# Antibody Fv variants against a ferritin-like diiron domain-containing protein

Target, a ferritin-like diiron domain-containing protein: MDLNDSNTLQNLKDAFAGESQANRRYLYFAAKADVEGENDVAAVFRSTAEGETGHAHGHLEYMEAIGDPATGLPIGRTSDNLKAAVAGETHEYTDMYPGMAATARDEGFDEIADWFETLAKAERSHANRFQKALDAME

Starting Fv, numbered sequentially along each chain: VH: QVQLVQSGAEVKKPGASVKVSCKAFGYTFTNYKIHWVRQAPGQGLEWVGWINPNTGNTNYAQKFQGRVTMTRDTSISTAYMELSRLRSDDTAVYYCARGDVPLHKLDIWGQGTMVTVSS VL: DIQMTQSPSSVSASVGDRVTIACRASESVQFFLNWYQQRPGKAPQLLIYAASYLHSGVPSRFSGSGSGTDFTLTINSLQPEDFATYYCQQTSNLKATFGGGTKLEIK

A model of the two together, with the target as the first chain:
Amino acid sequence: MDLNDSNTLQNLKDAFAGESQANRRYLYFAAKADVEGENDVAAVFRSTAEGETGHAHGHLEYMEAIGDPATGLPIGRTSDNLKAAVAGETHEYTDMYPGMAATARDEGFDEIADWFETLAKAERSHANRFQKALDAME
Amino acid sequence: QVQLVQSGAEVKKPGASVKVSCKAFGYTFTNYKIHWVRQAPGQGLEWVGWINPNTGNTNYAQKFQGRVTMTRDTSISTAYMELSRLRSDDTAVYYCARGDVPLHKLDIWGQGTMVTVSS
Amino acid sequence: DIQMTQSPSSVSASVGDRVTIACRASESVQFFLNWYQQRPGKAPQLLIYAASYLHSGVPSRFSGSGSGTDFTLTINSLQPEDFATYYCQQTSNLKATFGGGTKLEIK
Repeated sequence: MDLNDSNTLQNLKDAFAGESQANRRYLYFAAKADVEGENDVAAVFRSTAEGETGHAHGHLEYMEAIGDPATGLPIGRTSDNLKAAVAGETHEYTDMYPGMAATARDEGFDEIADWFETLAKAERSHANRFQKALDAME
Repeated sequence: QVQLVQSGAEVKKPGASVKVSCKAFGYTFTNYKIHWVRQAPGQGLEWVGWINPNTGNTNYAQKFQGRVTMTRDTSISTAYMELSRLRSDDTAVYYCARGDVPLHKLDIWGQGTMVTVSS
Repeated sequence: DIQMTQSPSSVSASVGDRVTIACRASESVQFFLNWYQQRPGKAPQLLIYAASYLHSGVPSRFSGSGSGTDFTLTINSLQPEDFATYYCQQTSNLKATFGGGTKLEIK
């Protein structure tokens, strides 16, 4: 069975997303623990978050031959990775965040809508930076 | 097997409306946009618009703004395109196609639905 | 809207020939350009995406190049099944604008 035709590919994508989310959650928890003076607990969260990074990269390594789990584009070589990053950031600032902001505003969450709109501007800056790097390589 | 299956041919009079359906099989319907592309006899491809099945958000070509409505029913993995105030120059084959999120590459196409507008 | 211009509008060629088809955008679309093949009476099929990547199952005699505003599709050593109409499509602005098409006919 080709990995492209498998449930295992979807499981790799889901696991990569879950490990990446856990990493950021644990770093957030660590900062809270430090504020509360629970510095040993903060260290546990940070050490565990480092392990989640390793797991996430392991999943990504299996998916490299298939494509970027976020964009579907080829990855591995720096120029391919830059194109995938430009494509992903461009989708985020032109489509994803504007759509999320519109939904939040329709539902009455104006502050969250404003937050999503602000993030869209940041993603535009990221896309431009990656495109500039790609241009310098070519 | 991944496929899109469209509703059958339609014959309409000028001024009427038509609603074409597009049912998705073999993939997670809400993970891809559905594009509608038409082709008049002997002519090239003309993009009509897309719908995001997850959110219901749409984007229409300016030419069709005000006359086209795209909807979906996620419970049956089906997208719809309704074109109103039909004219004879709306006679075309109407395709649905699956577009990926970041590139909008149309990798799976429906079989097409012939819509004929005649008096 | 971004306008996409293909040239030539038609070309006659023989089996074994090398053919190039051009696509020009009215403003930069970066690498957000896809190519499609449409055989008579059939739905279009994706050939190339992001200017230069071959879609799965597409023969290596097809290649795409270009960025910004100028793009080309090249077919090396034409086969009988390659006589079709070819379309470019830009997607840089959330709209999926097609070129006018290039009909490749048997000489």

All structures and effects on binding described here are computed predictions, not laboratory measurements.

## 1. Light Tyr53→Arg

Light Tyr53→Arg, in CDR-L2, scores far below the starting design, which remains the parent. The tyrosine lies against target Pro74 and Lys83 and hydrogen-bonds to target Asp80, whereas the arginine variant has no reliable predicted placement. Losing the ring and putting a positive charge beside that lysine may both hurt.

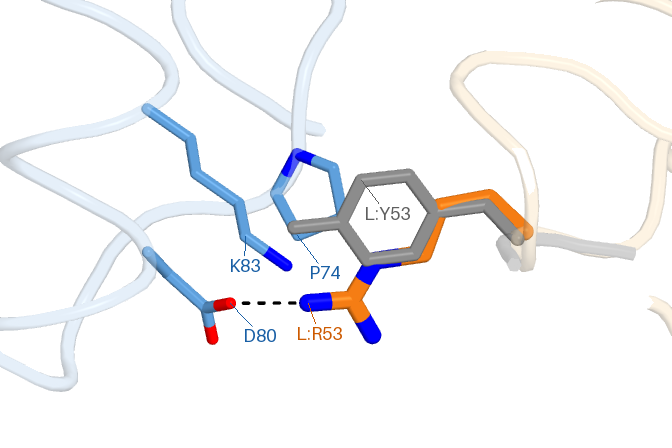
Light Tyr53→Arg, with the old side chain in gray, the new one in orange, and target Pro74, Asp80 and Lys83 in blue. Here and below, any dashes link polar atoms that lie close in one sampled model; the discussion ignores those that don't recur across predictions.

## 2. Heavy Val101→Ile, light Ser52→Asn

With heavy Val101→Ile in CDR-H3 and light Ser52→Asn in CDR-L2, the candidate scores above the parent and replaces it. Isoleucine rests on target His91, as valine does. Asparagine hydrogen-bonds to target Lys83, which the shorter serine only grazes, and the light Ala50 backbone gains a bond to the same lysine. These bonds plausibly help, though neither mutation is tested alone.

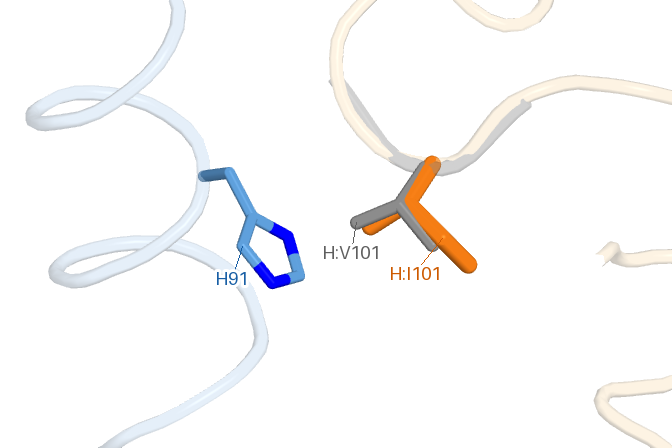
Heavy Val101→Ile beside target His91.

## 3. Heavy Ile101→Asn, light Ala50→Tyr

Pairing heavy Ile101→Asn with light Ala50→Tyr in CDR-L2 scores below the parent. Asparagine still meets target His91. Tyrosine covers target Leu73, Lys83 and Ala87 and hydrogen-bonds to the backbone of the latter two. However, heavy Pro102 loses target Ala87 and light Phe31 loses target Val86, so the large ring may be displacing its neighbours.

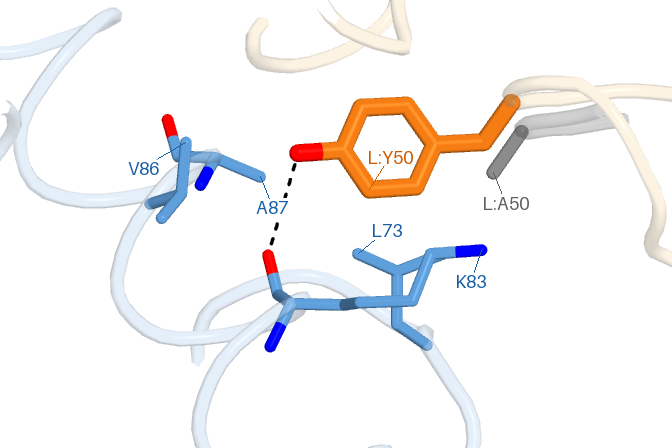
Light Ala50→Tyr with target Leu73, Lys83, Val86 and Ala87.

## 4. Heavy Pro102→Ala, light Phe32→Leu

This candidate carries heavy Pro102→Ala in CDR-H3 and light Phe32→Leu in CDR-L1, and scores far below the parent. In the parent, the proline contacts target Thr71 and Ala87, and the phenylalanine target Ala87 and Thr90. The variant cannot be placed with confidence, perhaps because both smaller side chains withdraw nonpolar surface from around that alanine.

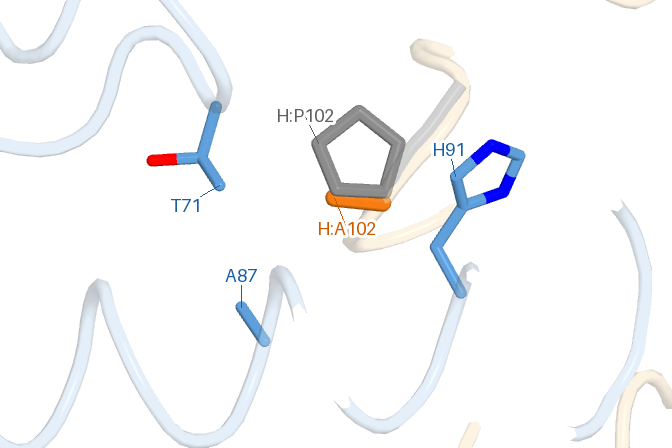
Heavy Pro102→Ala near target Thr71, Ala87 and His91.

## 5. Light Phe31→Glu, light Asn52→Asp

Together, light Phe31→Glu in CDR-L1 and light Asn52→Asp score far below the parent. The parent's phenylalanine sits against target Lys83, Val86 and Leu134, and its asparagine bonds to that lysine. Two acids might seem to suit a lysine, yet no dependable complex emerges. Burying glutamate beside valine and leucine is one likely cost.

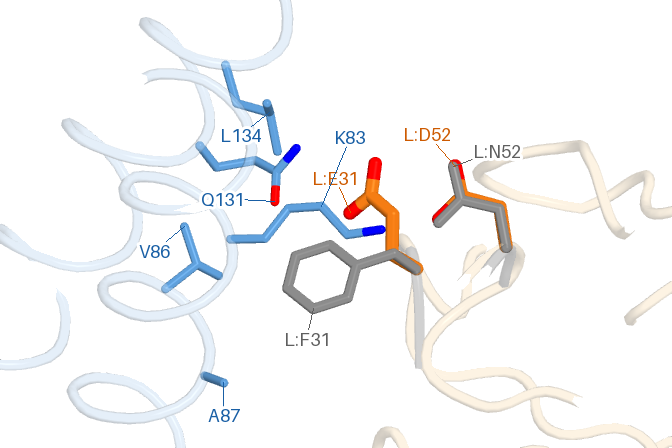
Light Phe31→Glu and Asn52→Asp overlaid on the parent's pose, with target Lys83, Val86 and Leu134.

## 6. Light Ala50→Gln

On its own, light Ala50→Gln scores far below the parent. Alanine hydrogen-bonds to target Lys83 through its backbone, and with glutamine the Fv's position becomes uncertain. A flexible polar side chain may fit poorly here. Size alone is not the explanation, since the larger tyrosine of candidate 3 still engages the target.

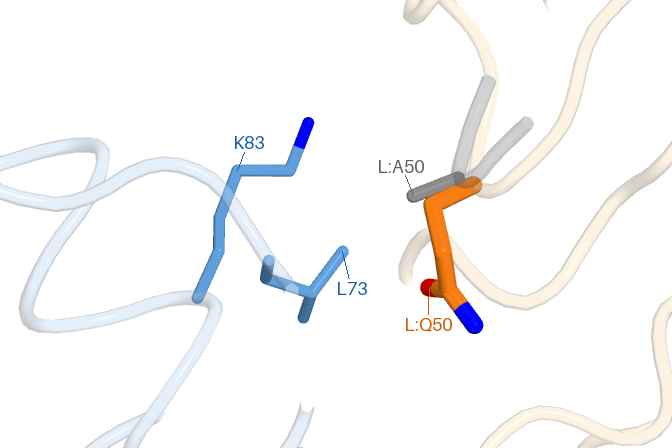
Light Ala50→Gln beside target Leu73 and Lys83.

## 7. Light Phe31→Gln, light Tyr53→Arg

Combining light Phe31→Gln with light Tyr53→Arg gives a candidate that scores far below the parent. Two rings that contact target Lys83 are gone, and no convincing arrangement is predicted. The arginine is damaging by itself in candidate 1, so the glutamine's share is unknown.

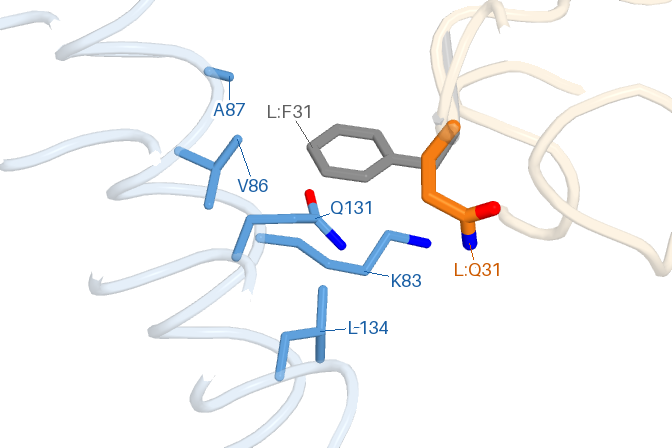
Light Phe31→Gln overlaid on the parent's pose, with target Lys83, Val86 and Leu134.

## 8. Heavy Pro102→Val, light Gln30→Leu

Heavy Pro102→Val and the CDR-L1 mutation light Gln30→Leu score above the parent, and both carry forward. Valine keeps the contacts with target Thr71 and Ala87 and adds target His91, while leucine trades a hydrogen bond to target Gln131 for packing against it. The heavy Ile101 backbone now bonds to target His91, and light Phe31 reaches target Ala87. Removing proline's backbone constraint may let CDR-H3 settle better, but either mutation could be responsible.

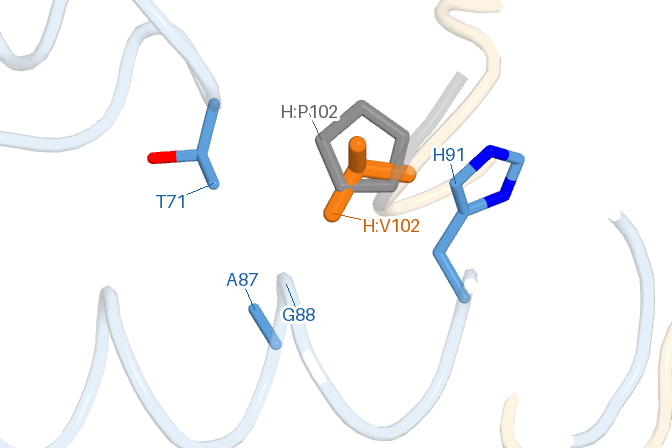
Heavy Pro102→Val with target Thr71, Ala87, Gly88 and His91.

## 9. Heavy Ile101→Ser, heavy Val102→Ile

With heavy Ile101→Ser and heavy Val102→Ile, the candidate scores about level with the parent, which is retained. Serine gives up packing on target His91 but preserves the backbone hydrogen bond, and the new isoleucine touches the same residues as valine. The backbone bond may matter more than the side chain at heavy 101, or the two mutations may offset each other.

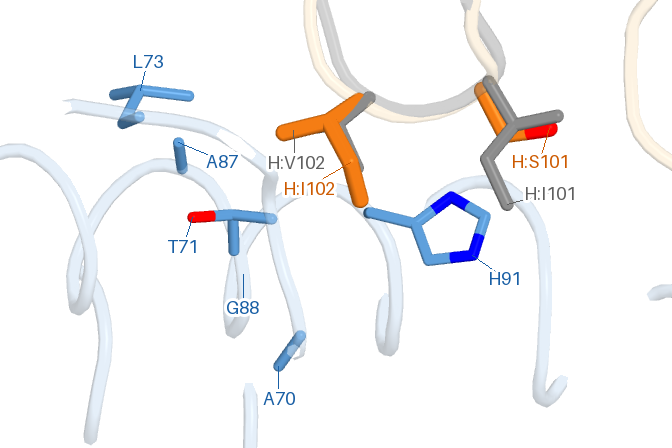
Heavy Ile101→Ser and Val102→Ile near target Thr71, Ala87 and His91.

## 10. Light Phe31→Ile, light Tyr49→Leu

Light Phe31→Ile, joined by light Tyr49→Leu in the framework, scores far below the parent. Isoleucine holds on to target Lys83 and Val86 but loses target Ala87 and Leu134. Light 49 merely shifts from brushing target Pro74 to brushing target Leu73, so the lost reach of the phenylalanine ring seems the likelier cause.

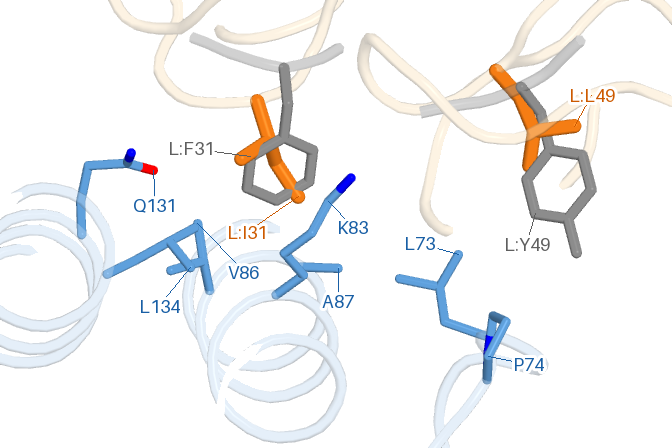
Light Phe31→Ile and Tyr49→Leu with target Leu73, Pro74, Lys83, Val86, Ala87 and Leu134.

## 11. Light Tyr53→Lys, light Leu94→Gly

A candidate bearing light Tyr53→Lys and, in CDR-L3, light Leu94→Gly scores far below the parent. Lysine finds no lasting contact, and glycine loses nearly all of leucine's packing on target Thr94 and Asp95. The hydrogen bonds from light Ala50 and Asn52 to target Lys83 also disappear. Heavy Trp50, Asn52 and Asn57 pick up target Asp95, suggesting a shift of the Fv that fails to compensate.

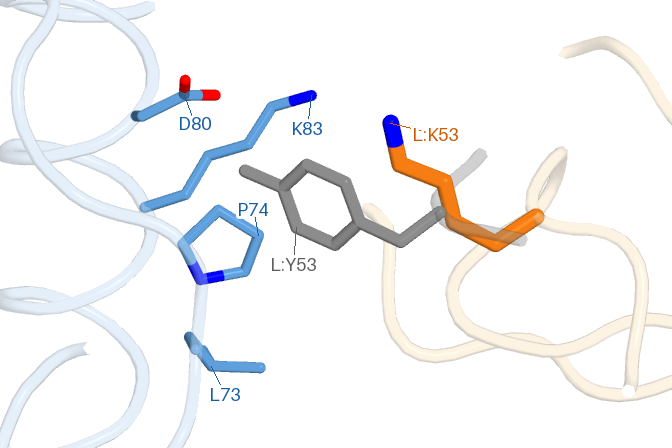
Light Tyr53→Lys near target Leu73, Pro74, Asp80 and Lys83.

## 12. Heavy Lys33→Gln, light Phe31→Gln

Heavy Lys33→Gln in CDR-H1 plus light Phe31→Gln scores far below the parent. The neutral glutamine at heavy 33 cannot keep lysine's salt bridge to target Asp95. At light 31, glutamine retains target Lys83 but leaves the nonpolar target Val86, Ala87 and Leu134. Either loss could explain the drop.

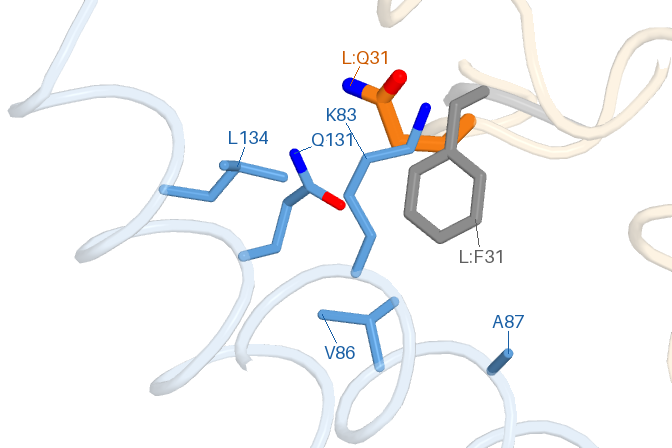
Light Phe31→Gln with target Lys83, Val86, Ala87 and Leu134.

## 13. Heavy Val102→Ser, light Tyr53→Trp

When heavy Val102→Ser accompanies light Tyr53→Trp, the candidate scores far below the parent. No trustworthy pose is predicted. Serine offers less nonpolar surface to target Thr71, Ala87 and His91, while tryptophan is bulkier than tyrosine and lacks the hydroxyl that probably bonds to target Asp80. Their effects cannot be separated.

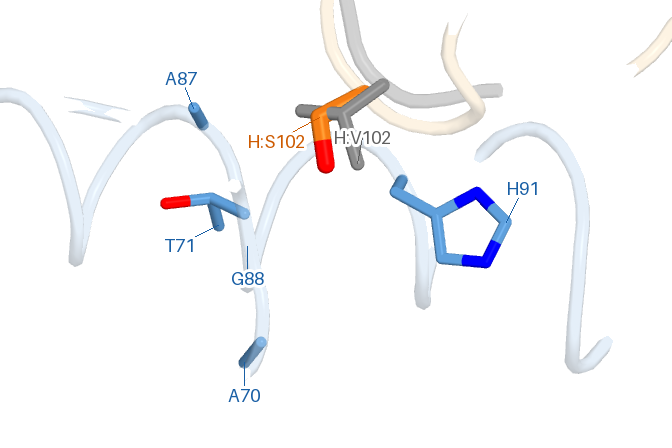
Heavy Val102→Ser beside target Thr71, Ala87 and His91.

## 14. Heavy Leu103→Val

The single CDR-H3 mutation heavy Leu103→Val scores above the parent and is kept. Like leucine, valine lies against target Leu73. Light Tyr49 now joins it there, while heavy Val102 loses target His91. The shorter side chain may make room for a better shared fit around the target leucine.

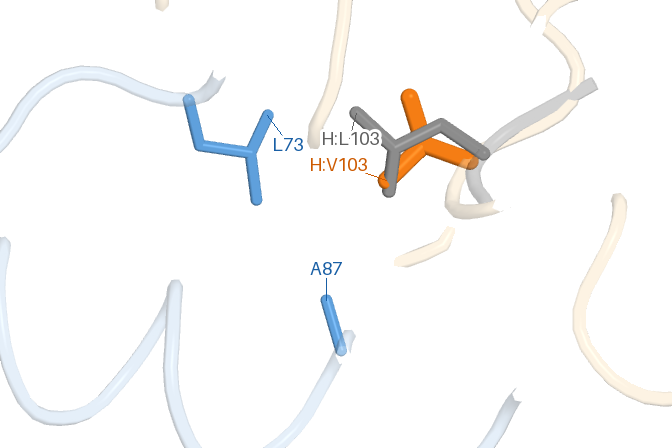
Heavy Leu103→Val with target Leu73 and Ala87.

## 15. Heavy Val102→Leu

Heavy Val102→Leu scores below the parent. Leucine keeps target Thr71 and Ala87 and regains target His91, so the contacts do not explain the result. The loop may prefer a side chain that branches close to the backbone.

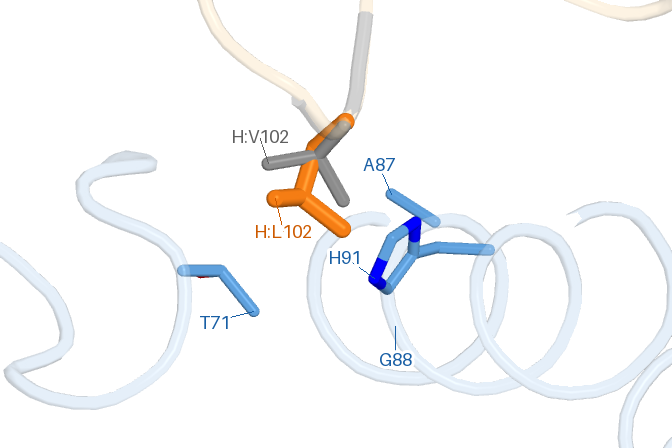
Heavy Val102→Leu near target Thr71, Ala87, Gly88 and His91.

## 16. Light Phe31→Arg

With light Phe31→Arg alone, the candidate scores far below the parent. Phenylalanine spans target Lys83, Val86, Ala87 and Leu134, whereas arginine leaves the complex without a well-defined pose. A positive charge probably suits neither this nonpolar patch nor the lysine at its edge.

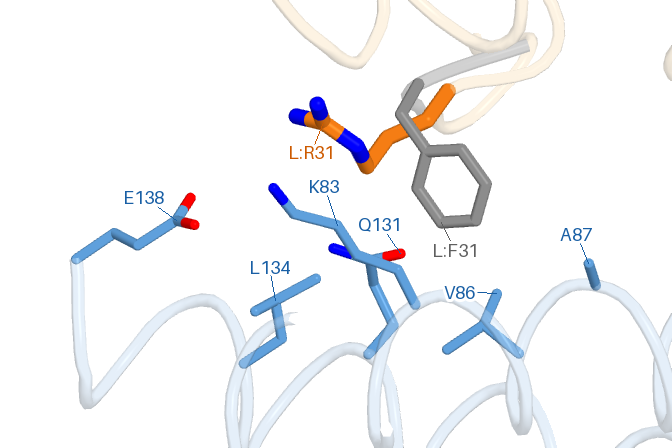
Light Phe31→Arg with target Lys83, Val86, Ala87, Leu134 and Glu138.

## The best design

Candidate 14 is the best overall and scores far above the start, with a moderately confident predicted interface. It carries heavy Val101→Ile, Pro102→Val and Leu103→Val, and light Gln30→Leu and Ser52→Asn.

Final Fv: VH: QVQLVQSGAEVKKPGASVKVSCKAFGYTFTNYKIHWVRQAPGQGLEWVGWINPNTGNTNYAQKFQGRVTMTRDTSISTAYMELSRLRSDDTAVYYCARGDIVVHKLDIWGQGTMVTVSS VL: DIQMTQSPSSVSASVGDRVTIACRASESVLFFLNWYQQRPGKAPQLLIYAANYLHSGVPSRFSGSGSGTDFTLTINSLQPEDFATYYCQQTSNLKATFGGGTKLEIK

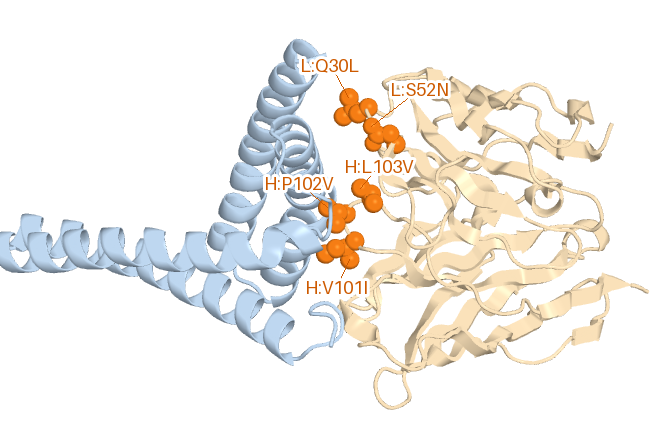
The whole final complex, with the target in pale blue, the Fv in pale orange and the side chains that differ from the start as orange spheres.

## What this target wants from a binder

The predictions favor aromatic light-chain residues along the target's helical face: Phe31 across target Lys83, Val86, Ala87 and Leu134, and Tyr53 against target Pro74, Asp80 and Lys83. Light Phe32, on target Ala87 and Thr90, fits this pattern but is changed only in a pair. Light Ala50 and Asn52 supply uncharged hydrogen bonds to target Lys83.

In CDR-H3, they favor compact branched residues, with heavy Val102 on target Thr71 and Ala87 and heavy Val103 on target Leu73. Heavy Ile101 bonds to target His91 through its backbone and may tolerate other side chains. Paired mutations also support keeping the heavy Lys33 salt bridge to target Asp95, light Leu94 on target Thr94 and Asp95, and light Leu30 on target Gln131.

The predictions argue against replacing the rings at light 31 and 53, especially with charged residues, and against enlarging light Ala50 or using leucine at heavy 102. Extra contacts alone do not reliably improve predicted binding.